The binder covered a mostly beta-strand face of a TRAM domain-containing protein from Bacillales, where isoleucines and aromatic side chains lie among lysines, arginines and the adjoining loops. It was a 120-residue nanobody, numbered here sequentially along the chain rather than by an antibody scheme. None of these binders was made or tested, so every structure and binding effect below is a prediction.

Target sequence: MVKTGQTVPLKIKRLGINGEGIGYFKRLIIFVPYALPKEEVLVKITKATPRYAEGELIKVKKTSKDRVVAPCPVYYECGGCQLQHLA

Starting nanobody: QVQLQESGGGLVQAGGSLRLSCAASGSDEIFNFMDWDRQAPGKQRELVATIDDDGDPDYADSVKGRFTISRDNAKNTVYLQMNSLKPEDTAVYYCNAFLLDEYNRLYDYWGQGTQVTVSS

The two are predicted to dock like this:
């Protein structure tokens, strides 16, 4: 079980409908805004229920290739690349 | 309409083995988790083992090294191999399947349970 304020390491598996990262901790689904698939992150739990939790992204320990590969000139020209999460 | 059907329970002597199965019908979905929980008389239901959609398992400390969870996604079935059984493993074992769909809706499905009894 996780508790609000607890810090957990997490691997992000996919994005949810609102663009948030989704990862697993045991049998718990954790939603993490601004995290990208395949990233390994450190998350502070902000809400905990028996079935899911929400977390604040503290640190990206291993970044996604997609985060690194999205250059700024393409972003400026496309204007709509919101899911790339530029730092 | 998703239905979970457990099988493989029964009576076994301590030190013996059983293999539980749970088949999901009514959906072709790959569940995010498929789990085994158990409830002994007078005790709360507890997680025994869980396996995610990548095949990564996790176990309660009381069963580590004795039980093995696995799943066959083509058959939409989860298994629990129970070795070195002890009288304290006596319980009703429940299959659980959990789905987070693409709209962030949560679905939690439970089987009716199968009795496992381990005699001294």

Each mutant was built on the best design so far and compared with it. I call that design the reference.

The first mutant carried Y103E, replacing a CDR3 tyrosine that rested against the target's Ile17. It was predicted to bind about as well as the reference, and was not kept. Glu103 still reached Ile17, so that contact apparently did not require a ring.

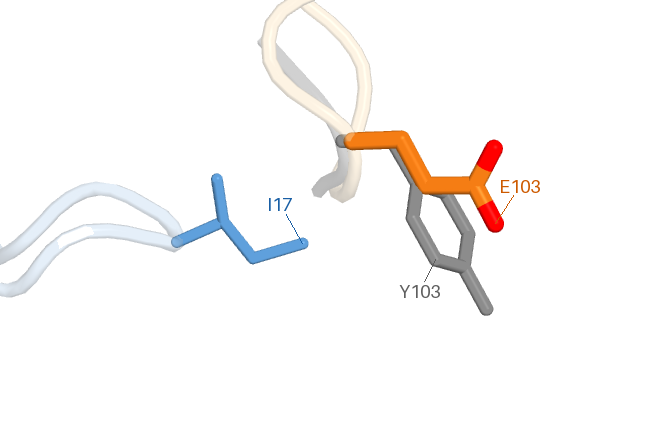
Y103E beside the target's Ile17, with the old side chain in gray, the new one in orange and target residues in blue. Dashes in these pictures mark polar contacts in a single prediction; some don't hold up in repeat predictions, and the text doesn't count them.

D108E lengthened a CDR3 aspartate that lay against the target's Arg51 in a salt bridge. Introducing it gave much looser predicted binding, and the complex could not be modelled reliably. The charge was unchanged, so the extra methylene may have fitted poorly in these surroundings.

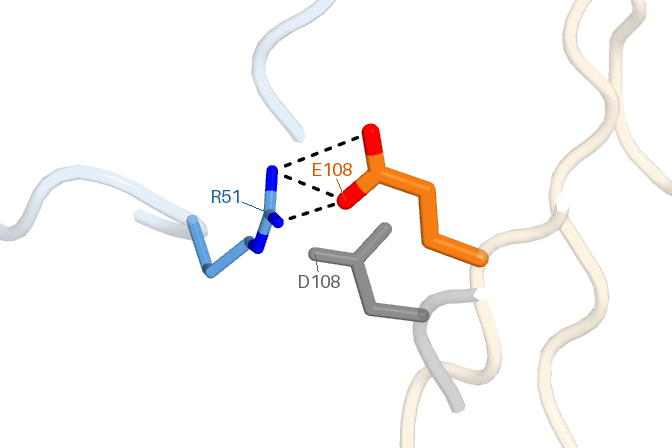
D108E with the target's Arg51.

Next came D58Y with N104D. In the binder, CDR2 Asp58 only grazed the target's Lys26, while CDR3 Asn104 touched Ile17 and hydrogen-bonded to Glu20. The predicted affinity exceeded that of the reference, and both substitutions were carried forward. Tyr58 lay against Lys26, as a ring can along a lysine's aliphatic stem. Asp104 contacted Gly16 and Ile17 and hydrogen-bonded to the Ile17 backbone, though it also put a like charge near Glu20. Either substitution could have supplied the gain.

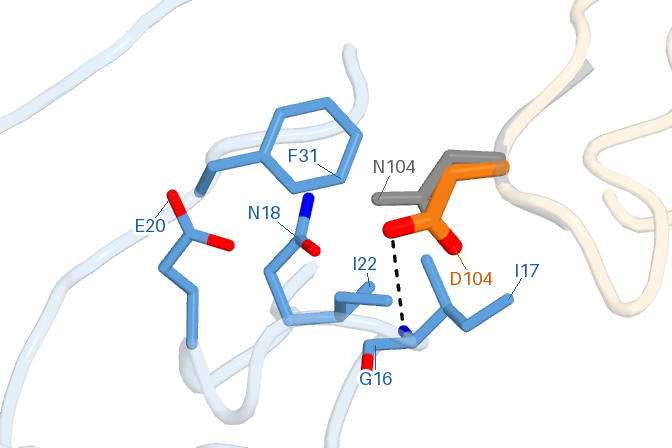
N104D among the target's Gly16, Ile17, Asn18 and Glu20.

D52N neutralized a CDR2 aspartate that sat against the target's Tyr24 and, in this reference, no longer had its original salt bridge to Lys13. Once it was introduced, the modelled interaction strengthened, and this mutant became the reference. Asn52 made the same Tyr24 contact, so the contacts did not explain the gain. Possibly an unpaired charge next to the binder's Asp53 and Asp54 had been a burden.

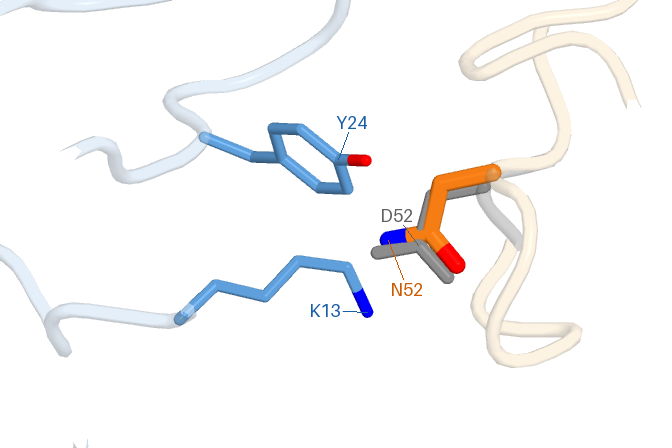
D52N near the target's Lys13 and Tyr24.

N32D made the opposite exchange in CDR1, where Asn32 hydrogen-bonded to the target's Tyr24 and touched Ile29. This mutant outperformed the reference in predicted binding and replaced it. Asp32 kept those contacts, leaned on Tyr24 and added a salt bridge to Arg14. The likely benefit was a complementary charge gained with almost no change in shape.

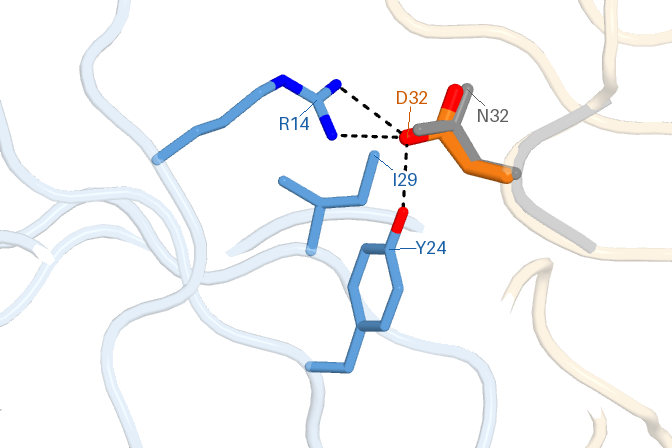
N32D with the target's Arg14, Tyr24 and Ile29.

D108E was then tried on the updated reference, whose Asp108 still paired with the target's Arg51. The mutant was predicted to bind much more loosely. Glu108 did form the salt bridge this time, so the contacts left the loss unexplained.

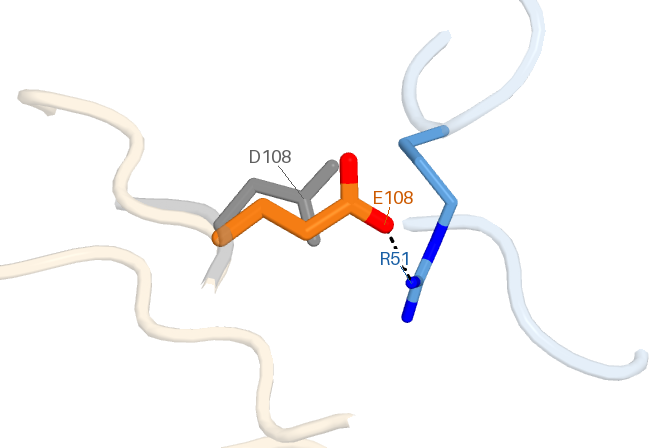
D108E and the target's Arg51 in the updated background.

F33Y, T50Y and D104K came together. The binder's Phe33 in CDR1 contacted the target's Tyr24 and the stretch from Lys26 to Ile29, Thr50 in CDR2 touched Arg27, and Asp104 sat at Gly16 and Ile17. With all three, computed binding was far looser and no trustworthy complex emerged. Added bulk near Arg27 or a positive charge facing a basic surface could have been responsible, but the effects could not be separated.

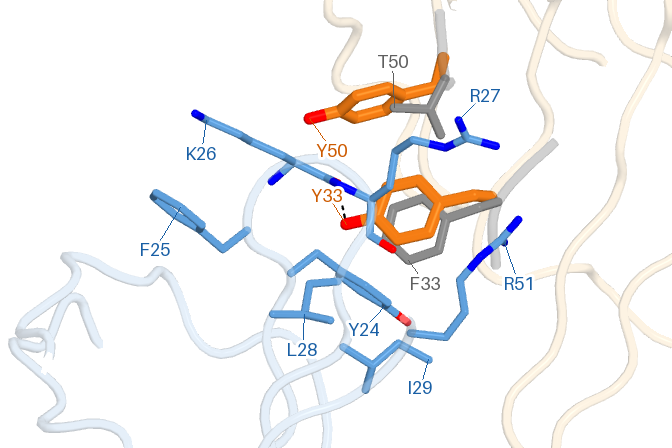
F33Y and T50Y near the target's Tyr24, Lys26, Arg27, Leu28 and Ile29.

Another mutant combined D35N, N52L and D104Y. The binder's Asp35 in CDR1 by now bridged the target's Arg27 and Arg51, Asn52 touched Tyr24, and Asp104 bonded to the Ile17 backbone. The expected affinity trailed the reference by a wide margin, and the binder's placement was uncertain. Removing the charge between the arginines was one plausible cause, although the other substitutions also altered polar contact residues.

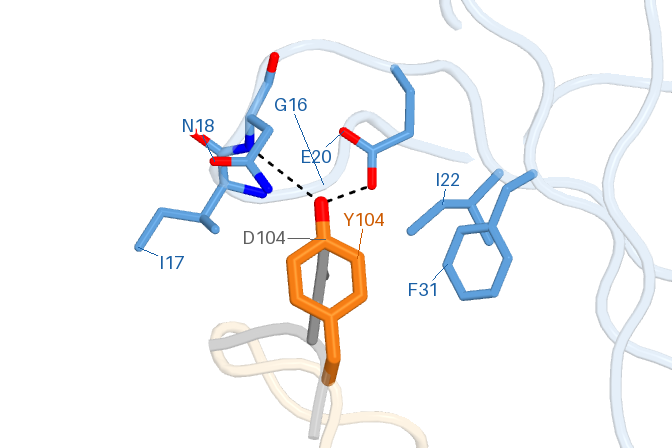
D104Y among the target's Gly16, Ile17, Asn18 and Glu20.

Y103E and D108E were next paired, changing the binder residues that met the target's Ile17 and Arg51, respectively. Once both were in, the predicted interaction weakened sharply, leaving no dependable model. Their earlier separate results pointed toward D108E, though a combined effect remained possible.

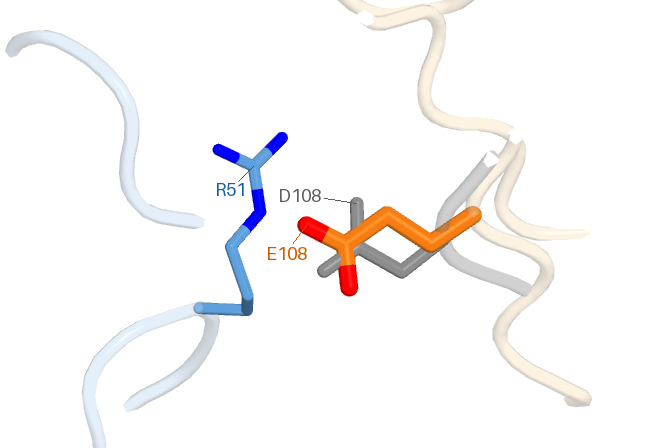
D108E, from the pairing with Y103E, beside the target's Arg51.

L100D and D104G both altered CDR3. Leu100 nestled against the target's Ile22, Ile29 and Phe31, and Asp104 held the neighboring Gly16 and Ile17. This mutant fell far short of the reference in modelled binding, and it docked differently. Asp100 now formed a salt bridge with Arg14 and hydrogen bonds to Tyr24 and the Lys13 backbone, while Gly104 merely brushed Arg14. The new polar contacts apparently could not replace the hydrophobic ones and the hold on Ile17.

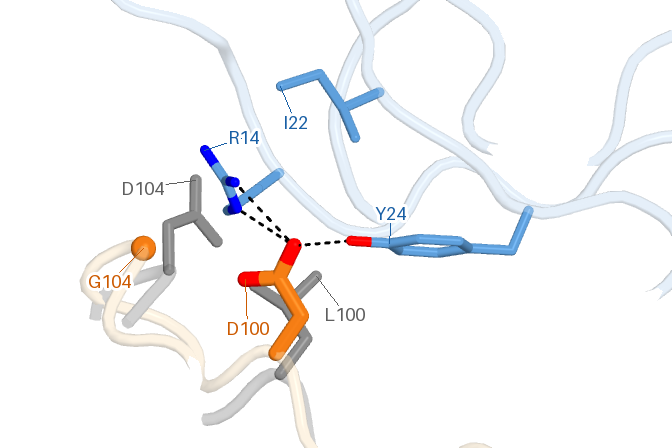
L100D and D104G with the target's Arg14, Ile22 and Tyr24, the old binder overlaid on the new pose.

E102Y replaced a CDR3 glutamate that scarcely reached the target's Ile17. The mutant was predicted to bind much like the reference, which stayed in place. Tyr102 made fuller contact with Ile17, but extra coverage of that loop residue seemed to be worth little by itself.

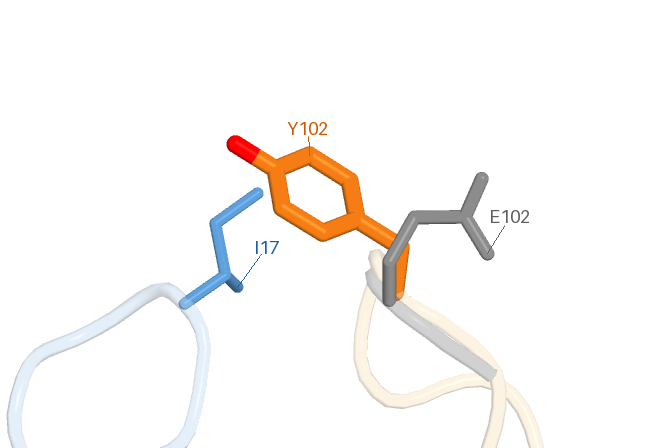
E102Y beside the target's Ile17.

D32L put leucine where the binder's aspartate paired with the target's Arg14, hydrogen-bonded to Tyr24 and touched Ile29. The result was far looser predicted binding, with no reliable pose. A leucine side chain can make neither polar interaction, which fitted the ranking at this position: aspartate, then asparagine, then leucine.

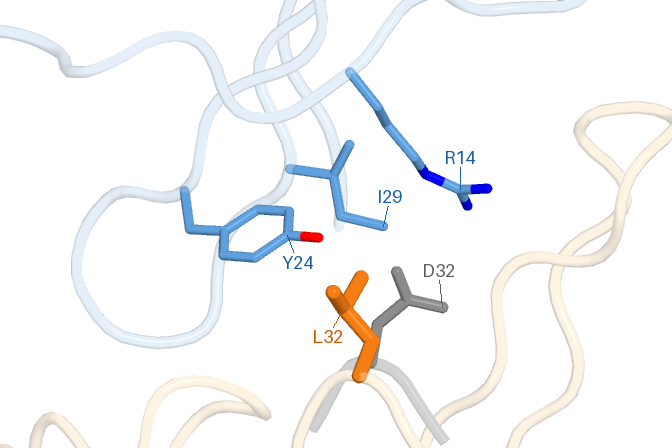
D32L with the target's Arg14, Tyr24 and Ile29.

L100Y enlarged the binder's leucine on the patch formed by the target's Ile22, Ile29 and Phe31. Its computed affinity was well below that of the reference. Tyr100 reached Ile22 and Phe31 but not Ile29, while the binder's Tyr103 lost Ile17 and its Asp104 lost Gly16. The ring probably fitted badly enough to shift the rest of CDR3.

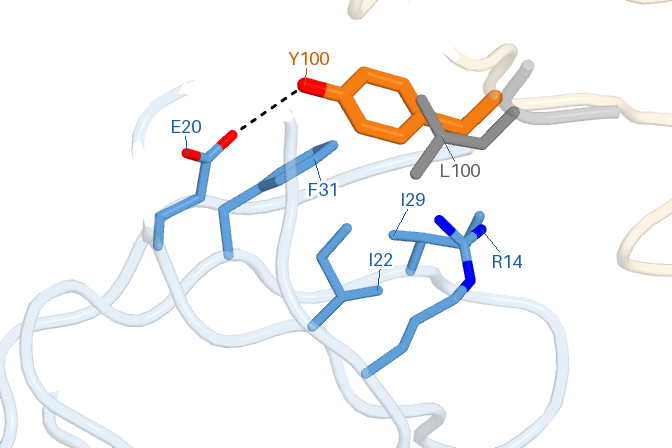
L100Y near the target's Ile22, Ile29 and Phe31.

L100Q offered the same hydrophobic patch a polar side chain closer to leucine in size. Once it was introduced, the modelled interaction weakened greatly. Gln100 hydrogen-bonded to the target's Arg14 and touched Ile29 and Phe31, but gave up Ile22. The binder's Asp32 also lost Ile29, and its Asp53 came away from Tyr24. Taken with the tyrosine, this suggested that the site needed both leucine's shape and its nonpolar character.

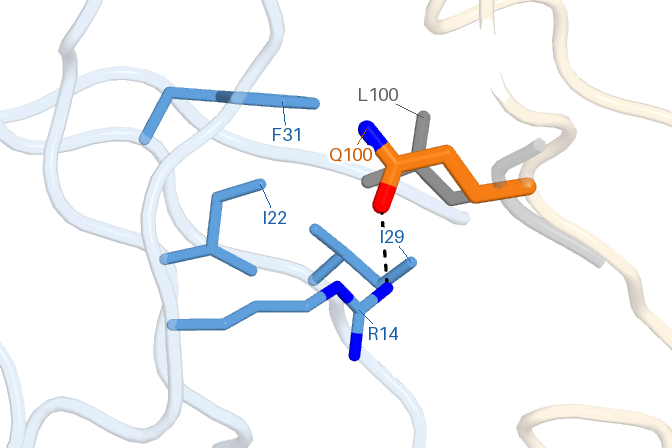
L100Q with the target's Arg14, Ile22, Ile29 and Phe31.

D32G, D35E and F98L were introduced together. The binder's Asp32 engaged the target's Arg14, Tyr24 and Ile29, Asp35 bridged Arg27 and Arg51, and Phe98 in CDR3 lay against Ile29 and Arg51. The mutant badly underperformed the reference in predicted binding and could not be placed with confidence. Losing the Asp32 side chain was a reasonable suspect given D32L, but nothing isolated it.

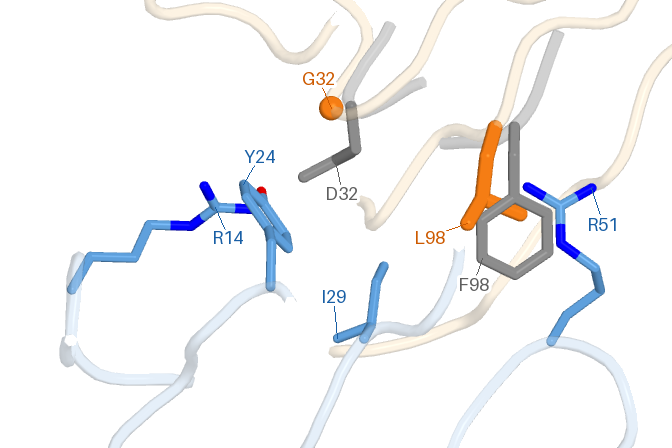
D32G and F98L near the target's Arg14, Tyr24, Ile29 and Arg51.

F98L, E102Y and D108E formed another combination, all within CDR3. Phe98 contacted the target's Ile29 and Arg51, Glu102 skimmed Ile17, and Asp108 paired with Arg51. This mutant was predicted to bind more tightly, and it became the reference with all three substitutions. Leu98 and Glu108 kept their predecessors' partners, Tyr102 settled against Ile17, and the binder's Asp104 gained contact with Phe31.

That was surprising, since E102Y alone had been neutral and D108E alone very costly in the predictions. Positions 98 and 108 both met the target's Arg51, so the smaller leucine may have made room for the longer glutamate. F98L was never tried alone, however, and the credit belonged to the combination.

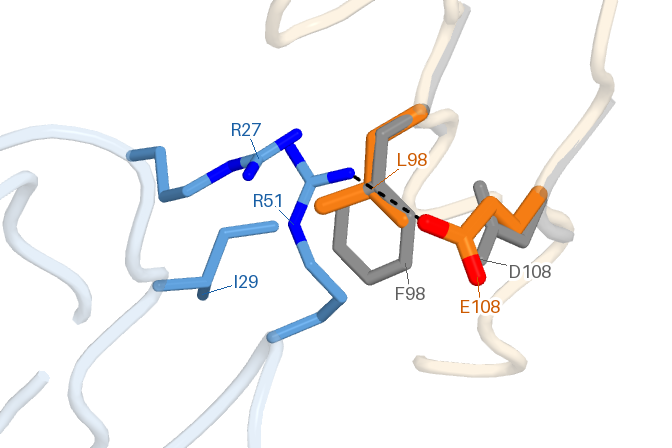
F98L and D108E with the target's Arg27, Ile29 and Arg51.

L98I and L100F then changed the binder's leucines that contacted the target's Ile29 and Arg51, and Ile22, Ile29 and Phe31, respectively. Introducing them gave much looser expected binding and no credible complex. A ring at position 100 may again have been too bulky, though isoleucine's branching near the backbone at 98 could also have mattered.

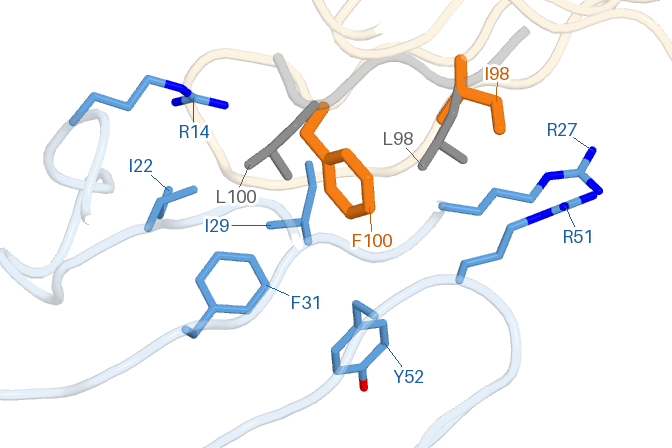
L98I and L100F among the target's Ile22, Ile29, Phe31 and Arg51.

D35N on its own removed the binder's charge between the target's Arg27 and Arg51. The predicted affinity fell far behind that of the reference. Asn35 only brushed Arg27, the binder's Asn96 switched its hydrogen bond from Arg51 to Arg27, and its Asp53 lost Tyr24. Because asparagine is nearly the same shape as aspartate, the charge itself was probably what organized this region.

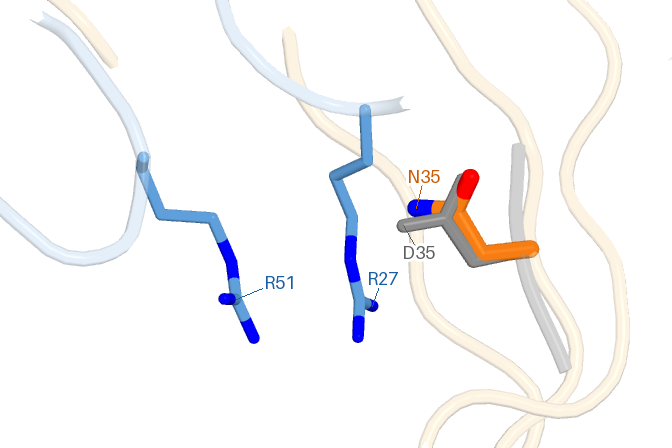
D35N with the target's Arg27 and Arg51.

The best design overall was therefore the mutant that added F98L, E102Y and D108E to the earlier D58Y, N104D, D52N and N32D. It had a confidently modelled interface and was predicted to bind far better than the starting nanobody.

Final nanobody: QVQLQESGGGLVQAGGSLRLSCAASGSDEIFDFMDWDRQAPGKQRELVATINDDGDPYYADSVKGRFTISRDNAKNTVYLQMNSLKPEDTAVYYCNALLLDYYDRLYEYWGQGTQVTVSS

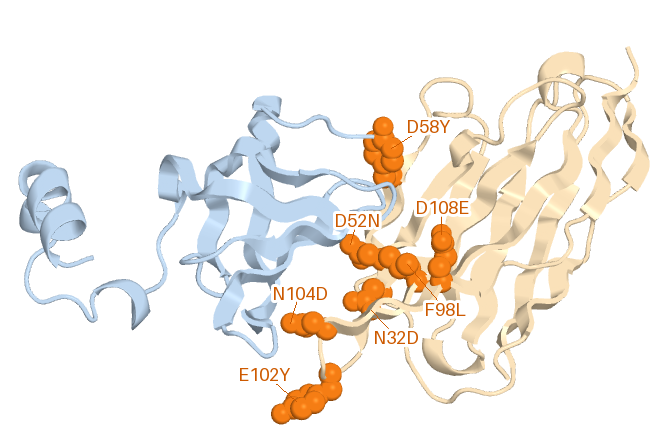
The final complex, with the target in pale blue, the binder in pale orange and the side chains that differ from the start as orange spheres.

For this target, the predictions favored a compact hydrophobic contact flanked by well-placed acids. The clearest preferences in the binder were Leu100 on the target's Ile22, Ile29 and Phe31, Asp35 between Arg27 and Arg51, and Asp32 at Arg14 and Tyr24. Acid was not favored everywhere, since neutral Asn52 did better against Tyr24, and the binder's positions 102 and 103 near Ile17 each tolerated either tyrosine or glutamate.

Tyr58 and Asp104 were supported only as a pair, and Glu108 only alongside Leu98 and Tyr102. The binder's Phe33 across Tyr24 and Lys26 to Ile29, Asp37 at Arg27, and Asp53 and Asp54 at Lys13 also contributed contacts, but were never changed individually. The predictions argued against an aromatic or polar residue at binder position 100, against removing the charge at 32 or 35, and against lengthening Asp108 on its own.